Scientist: The target is aspartate kinase: MAITLRPLNGRYAIAQLPPDAPIPSWWDGEGFTALARNDEELTLICPQERVPAGVKSDHDWMCLKFVGPFAFDQAGILLSVIRPLSEDGIGVFVTSTFNTDHLMVKAENRDRALSLLTAAGHNVSTQPH

The starting minibinder is: SRERLLELLNKLVGIEGAVTAITIDEDNDVLIIYDASTPEVARRFEAAFAELERFAAENPEYRVSRRRAQ

In silico complex, binder last:
């Protein structure tokens, strides 16, 4: 089943803080944000310009939002998007919200990733949000 | 009011062993993934989440939800 993917504006970072750190004020703001916490770390995702100097982070990610139609089996949808990228050696980071998924790829792989997704039958929307 | 949201999210994260993930998408859909392993943790989580629900009722551009970690 074909999925529409919409690139979000700007570049994103994946930042790391100690597992017991409070949510920093710089994490929150306009755009997509996420955090995940386990016994080892607090992982933060936000637009990269918000991450302060000195915070351990991996930057230069672009973010693609899945924009329906959504099939019943969300795992099958995600696999159909990730497989062509993985088969070409493109590393991804994926996070889910209640209503959708966000796929992240390094900006240096942007054109390859978009070409592979289009070749796999997916649509990449350029409509601003 | 975004400052208030962050205060409430910090309150949730501050409950040891309760919250494992939070996402806020660009449409202000807020999802809290949690695990309430003891009755005390569950009680604290429910009270803090109730505050977040009231915030969303007063700020209709936000939608908040929760899902138990599996």
């Amino acid at each position: 089943m074909a999925i529409t993917l919409r690139p979000l504006n700007g570049r994103y970072a994946i930042a790391q803080l100690p597992p017991d750190a409070p949510i920093p004020s710089w994490w929150d703001g306009e755009g997509f944000t996420a955090l995940a916490r386990n016994d080892e770390e607090l992982t933060l995702i936000c637009p990269q310009e918000r991450v302060p100097a000195g915070v351990k982070s991996d930057h230069d990610w672009m973010c693609l939002k899945f924009v329906g139609p959504f099939a019943f089996d969300q795992a099958g949808i995600l696999l159909s998007v990730i497989r062509p990228l993985s088969e070409d050696g493109i590393g991804v980071f994926v996070t889910s919200t209640f209503n959708t998924d966000h796929l992240m790829v390094k900006a240096e792989n942007r054109d390859r990733a978009l070409s592979l997704l289009t070749a796999a039958g997916h649509n990449v929307s350029t409509q601003p949000h | 009011s975004r400052e208030r949201l962050l205060e409430l999210l910090n309150k949730l994260v501050g409950i040891e062993g309760a919250v494992t993930a939070i996402t806020i998408d660009e449409d202000n859909d807020v999802l809290i993934i949690y695990d309430a392993s003891t009755p005390e943790v569950a009680r604290r989580f429910e009270a803090a989440f109730a505050e977040l629900e009231r915030f969303a009722a007063e700020n209709p551009e936000y939608r908040v939800s929760r899902r138990r970690a599996q």

Colleague: All structures and outcomes here come from computation, not experiment.

Scientist: The first round changes the binder's N to W at position 10 and T to H at position 23. Helical N10 touches target I23 and hydrogen-bonds to its backbone, while T23, on the first strand, meets target A34. What happens?

Colleague: The variant is far inferior to the start by the score. No reliable pose emerges, so contacts cannot explain why.

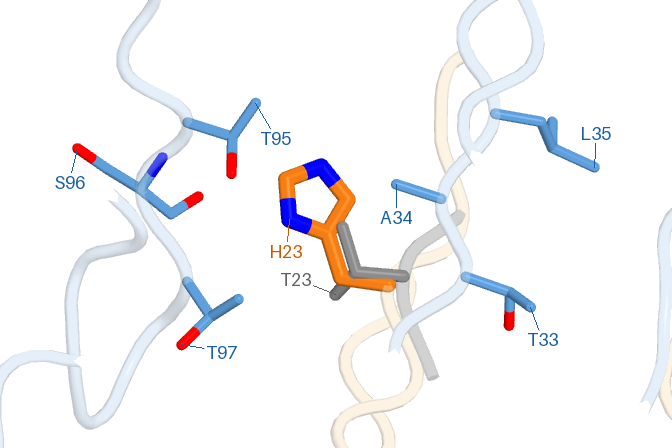
T to H at position 23 near target A34 and T97, with the old side chain gray, the new orange and the target blue. In every panel, a dashed line is a polar contact in that particular model; the discussion ignores those that don't recur across predictions.

Scientist: What about I to V at position 22, T to N at 23, A to P at 36 and S to T at 65? I22, T23 and S65 touch target L35, A34 and F98 respectively; loop residue A36 has no lasting contact.

Colleague: They are predicted to be harmful. V22 keeps target L35 and N23 shifts to target T97, but T65 loses its contact. Altered strand packing may contribute.

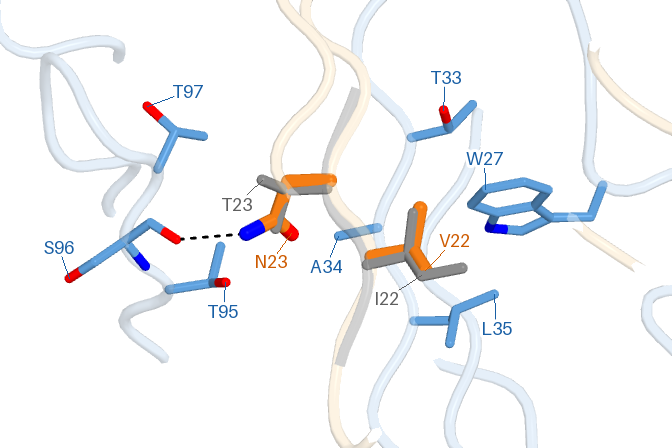
T to N at position 23 and I to V at 22, near target A34, L35 and T97.

Scientist: And V to I at position 13 with I to V at 33? Helical V13 touches target I23, and its backbone bonds to target R37; I33 lacks steady contact.

Colleague: This is superior by the score and becomes the incumbent. I13 keeps those contacts and adds packing against target L35 and R37. Its extra carbon may fill space, though neither edit is tested alone.

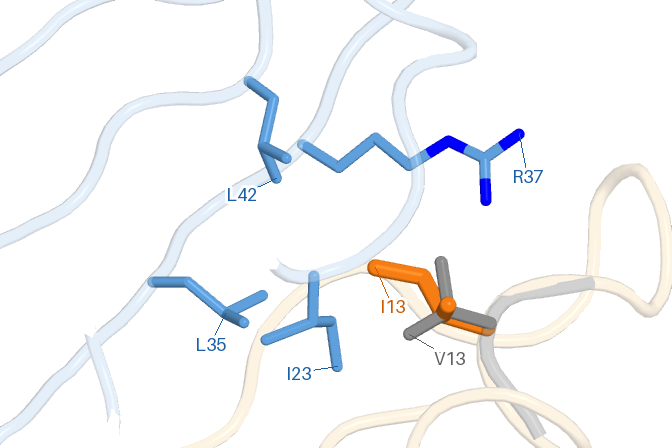
V to I at position 13 near target I23, L35 and R37.

Scientist: Next come V to I at position 30 and V to A at 64, both strand sites without steady target contact.

Colleague: They are predicted to be helpful and carry forward. Neither gains a contact, but binder E26 now hydrogen-bonds to target H102, suggesting an indirect effect.

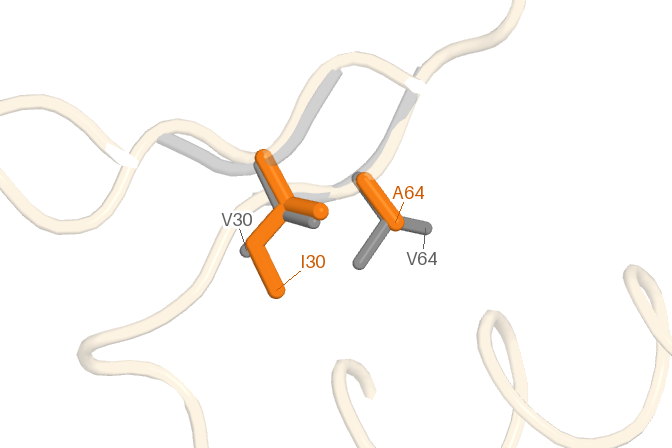
V to I at position 30 and V to A at 64.

Scientist: How about R to S at position 2, N to M at 10, T to Y at 23 and R to D at 67? On the target, R2 engages D28 and G29, N10 holds I23, T23 meets A34 and T97, and R67 touches F72.

Colleague: The set is predicted to be very harmful. Without a dependable pose, the cause stays unclear.

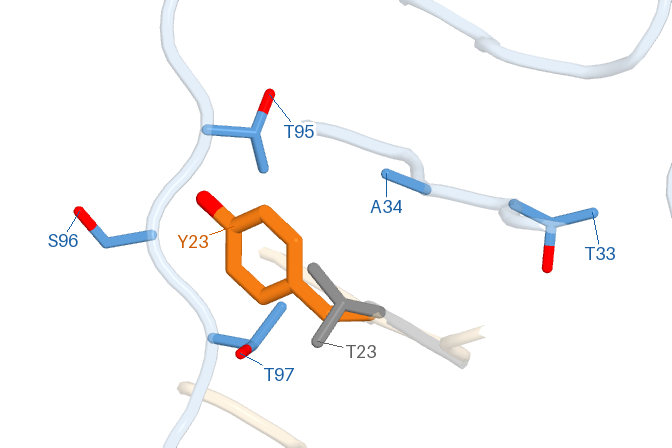
T to Y at position 23, overlaid on the earlier pose near target A34 and T97.

Scientist: And T to S at position 20 with D to T at 29? T20 pairs backbones with target R37, and D29 grazes target N99.

Colleague: They are predicted to be harmless but no gain, so the incumbent stays. T29 has no steady contact, while S20 keeps the pairing, which presumably needs no threonine methyl.

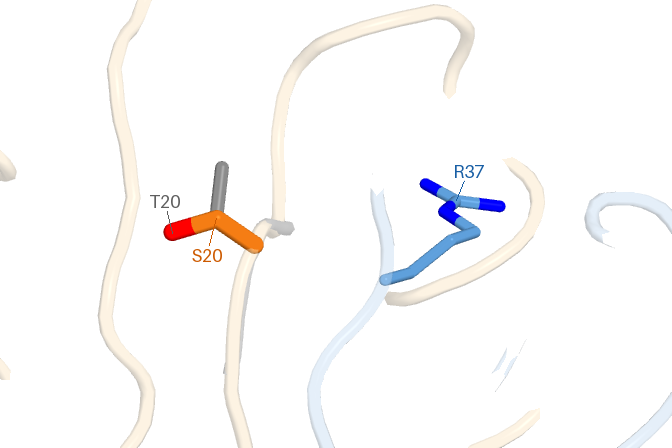
T to S at position 20 beside target R37.

Scientist: Now take R to N at position 2, E to A at 3, G to A at 14 and T to S at 20. R2 salt-bridges target D28 and contacts G29, T20 pairs with target R37, and the others lack steady contacts.

Colleague: The combination is superior by the score and is kept. N2's backbone bonds to target D28, binder L6 packs against that aspartate, and S20 stays paired. The alanines may stabilize the helix, but credit cannot be divided.

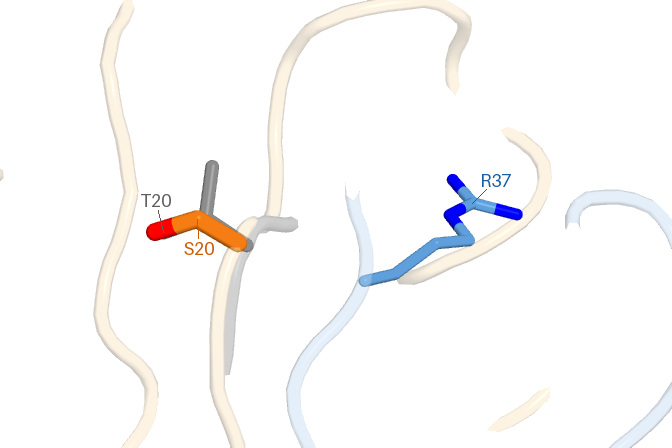
T to S at position 20, with target R37.

Scientist: What of L to F at position 9 and E to G at 26? L9 skims target I23 and W27. Loop residue E26 rests against target L8, G31 and K65 and bonds to H102.

Colleague: That is far inferior by the score. F9 packs against target W27, but G26 only brushes target G31 and F32, and binder I24 loses its W27 contact. Glycine may remove a loop anchor.

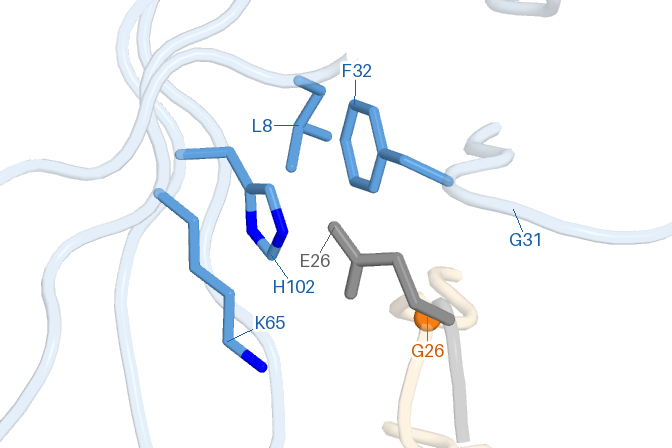
E to G at position 26 near target L8, K65 and H102.

Scientist: Then L to F at position 6 and I to Y at 24? L6 touches target I23, S25 and D28; I24 meets target W27 and pairs with T33.

Colleague: They are predicted to be very harmful. F6 trades target D28 for P24, and Y24 stays paired but loses target W27. The rings may fit poorly where aliphatic chains sat.

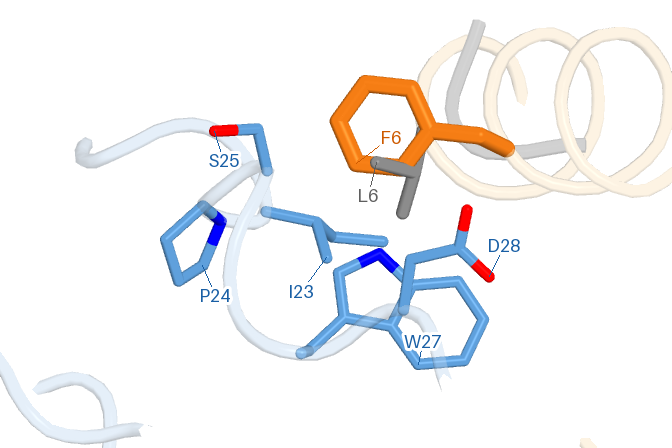
L to F at position 6 near target I23, P24, S25 and D28.

Scientist: And S to V at position 20 with E to K at 26? S20 pairs with target R37, and E26 sits against target K65 and H102.

Colleague: By the score, this is far inferior. V20 stays paired, but K26 touches target G31 and H129, losing L8, K65 and H102. A positive charge probably sits badly beside the target's lysine.

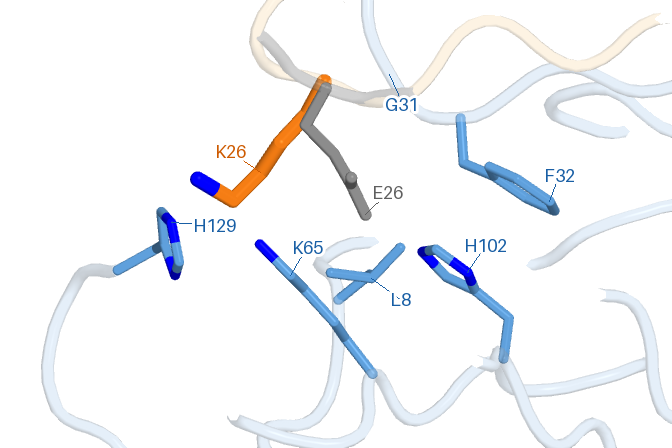
E to K at position 26 near target G31, K65, H102 and H129.

Scientist: What about N to R at position 2 and N to W at 10? These asparagines bond to target D28 and I23 respectively.

Colleague: The pair is predicted to be very harmful, leaving no trustworthy pose. Earlier incumbents tolerate R2, so suspicion falls on tryptophan replacing the small amide.

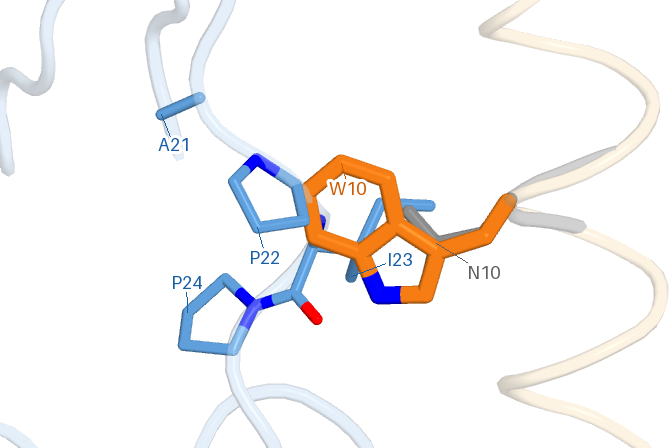
N to W at position 10, overlaid on the earlier pose near target P22 and I23.

Scientist: Consider I to Y at position 13, A to E at 14, I to T at 22 and D to N at 29. On the target, I13 contacts I23 and R37, I22 holds L35, and D29 bonds to N99; A14 has no steady partner.

Colleague: The result is inferior by the score. Y13 adds packing against target L35 and R37, and T22 keeps its contacts, but N29 loses the hydrogen bond. That loss, or polar threonine against leucine, may be the cost.

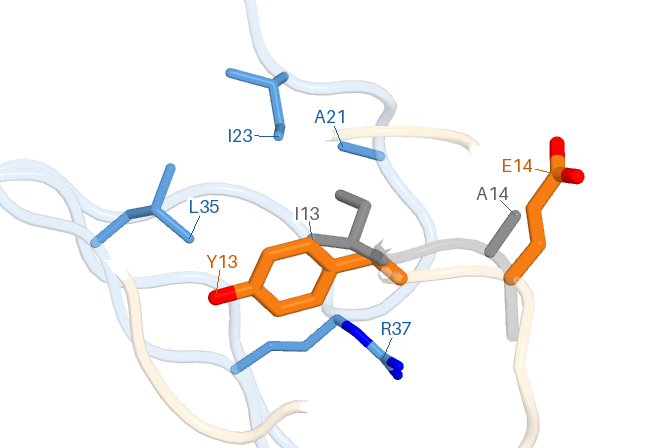
I to Y at position 13 and A to E at 14, near target I23, L35 and R37.

Scientist: And L to Y at position 5 with S to K at 65? L5 grazes target D28, and S65 lies against target F98.

Colleague: They are predicted to be harmful. Binder Y5 hydrogen-bonds to target D28 and the new lysine retains target F98, so the contacts don't explain the decline.

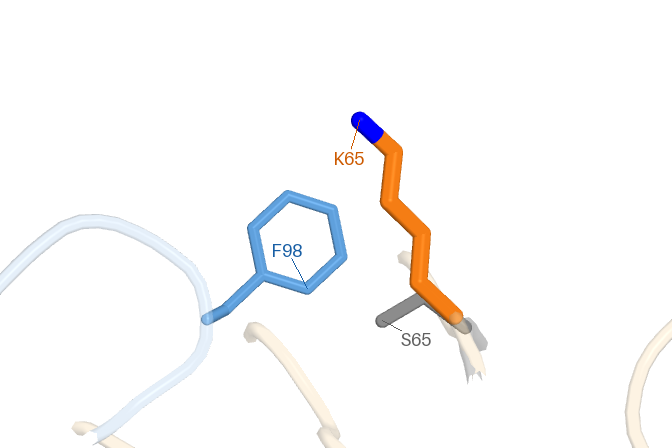
S to K at position 65 beside target F98.

Scientist: Next are N to R at position 2, A to T at 21, I to V at 22 and E to K at 26. On the target, N2 bonds to D28, A21 brushes L35 and A36, I22 holds L35, and E26 meets K65 and H102.

Colleague: This is far inferior by the score, with no credible pose. The charge reversal at 26 is again a suspect, though not isolated.

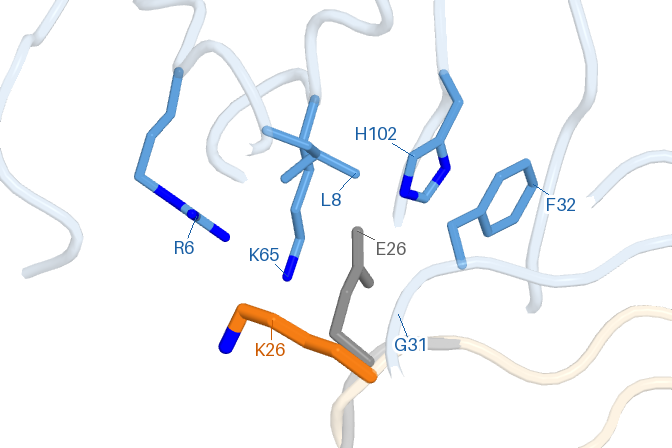
E to K at position 26 near target R6, K65 and H102.

Scientist: How do N to M at position 10 and V to W at 19 fare? N10 bonds to target I23's backbone, and loop residue V19 skims target R37.

Colleague: They are predicted to be very harmful. W19 still only skims, and M10 touches target I23 without the hydrogen bond, suggesting that the amide matters.

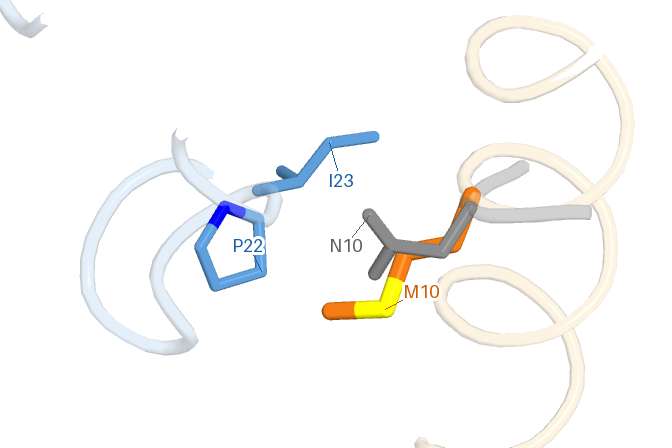
N to M at position 10 near target P22 and I23.

Scientist: And I to F at position 22 with D to K at 25? I22 pairs with target L35; D25 touches target T97 and bonds to N99.

Colleague: The variant is far inferior by the score. F22 moves to target T95, K25 engages target D28, G29 and T33, and pairing with target L35 and R37 disappears. The strand appears to slip out of register.

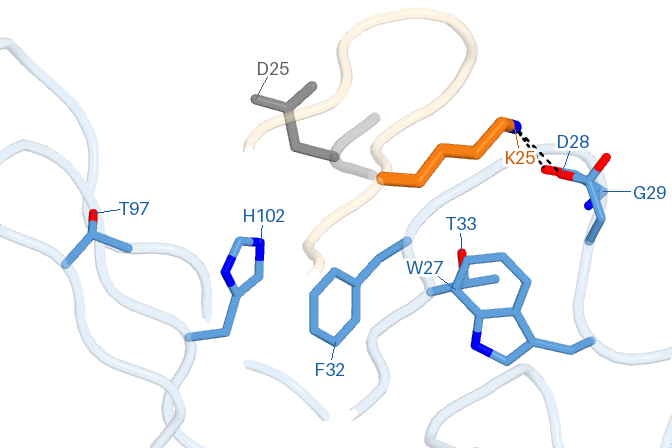
D to K at position 25 near target D28, G29 and T33.

Scientist: What about L to E at position 6, L to I at 9, E to A at 26 and D to P at 29? Both leucines lie by target I23, while E26 and D29 bond to target H102 and N99.

Colleague: Together they are predicted to be very harmful, and the pose is uncertain. Charge at a hydrophobic contact, lost hydrogen bonds or proline in a strand could each contribute.

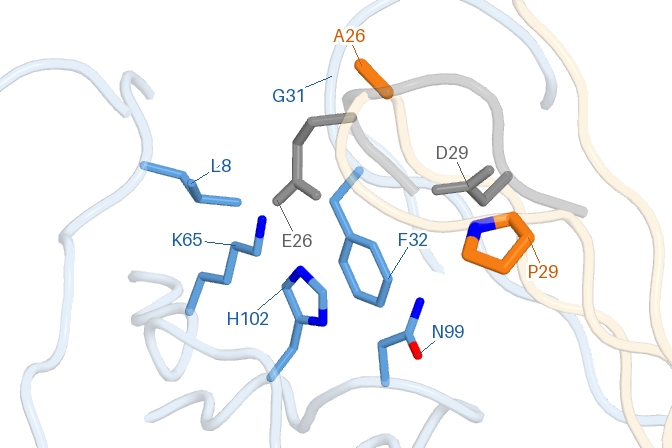
E to A at position 26 and D to P at 29, near target K65, N99 and H102.

Scientist: And N to Q at position 10 with A to P at 36? N10 bonds to target I23's backbone; binder A36 has no stable contact.

Colleague: They are about level by the score, so the incumbent stays. Q10 keeps that bond and touches target P22, consistent with an amide suiting this site.

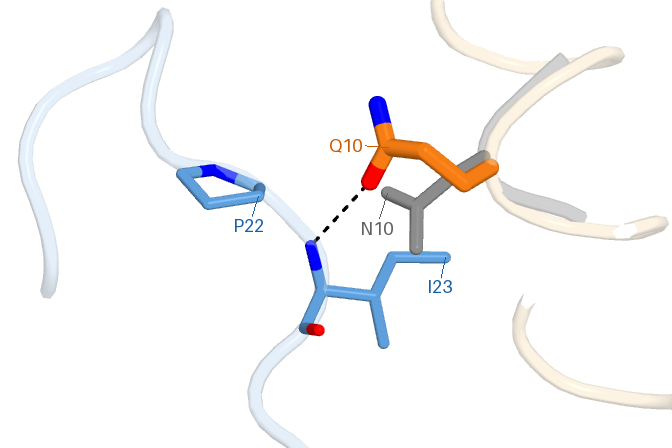
N to Q at position 10 near target P22 and I23.

Scientist: Which design is best overall?

Colleague: The incumbent carrying the edits of rounds three, four and seven is far superior to the start by the score, with a confidently predicted interface: SNARLLELLNKLIAIEGAVSAITIDEDNDILIVYDASTPEVARRFEAAFAELERFAAENPEYRASRRRAQ

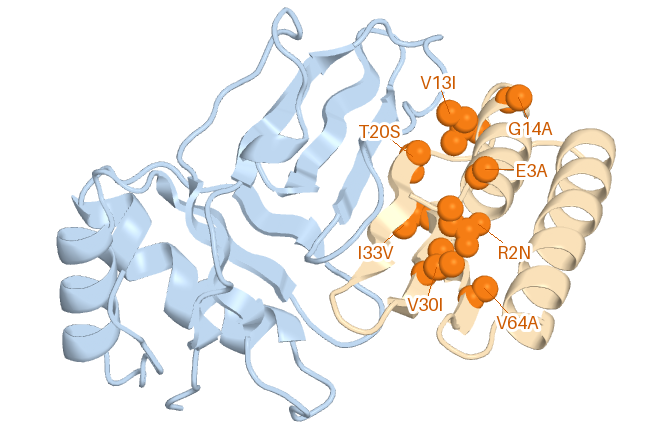
The final complex, with the target pale blue, the binder pale orange and side chains differing from the start as orange spheres.

Scientist: What does this target want from a binder?

Colleague: The predictions favor a strand whose positions 20, 22 and 24 pair with the backbones of target R37, L35 and T33, with serine or threonine at 20, isoleucine at 22 and 24, and threonine at 23. In the helix, they favor L6, I13 and an amide at 10 around target I23. Binder E26 reaches target K65 and H102, D25 and D29 bond to target N99, and L31 and S65 cover target F98.

They disfavor aromatic rings at binder positions 6, 10 and 22 through 24, losing the amide at 10, lysine at 25, and replacing E26 with glycine, alanine or lysine. Because the edits come in groups, each single-position preference remains an inference.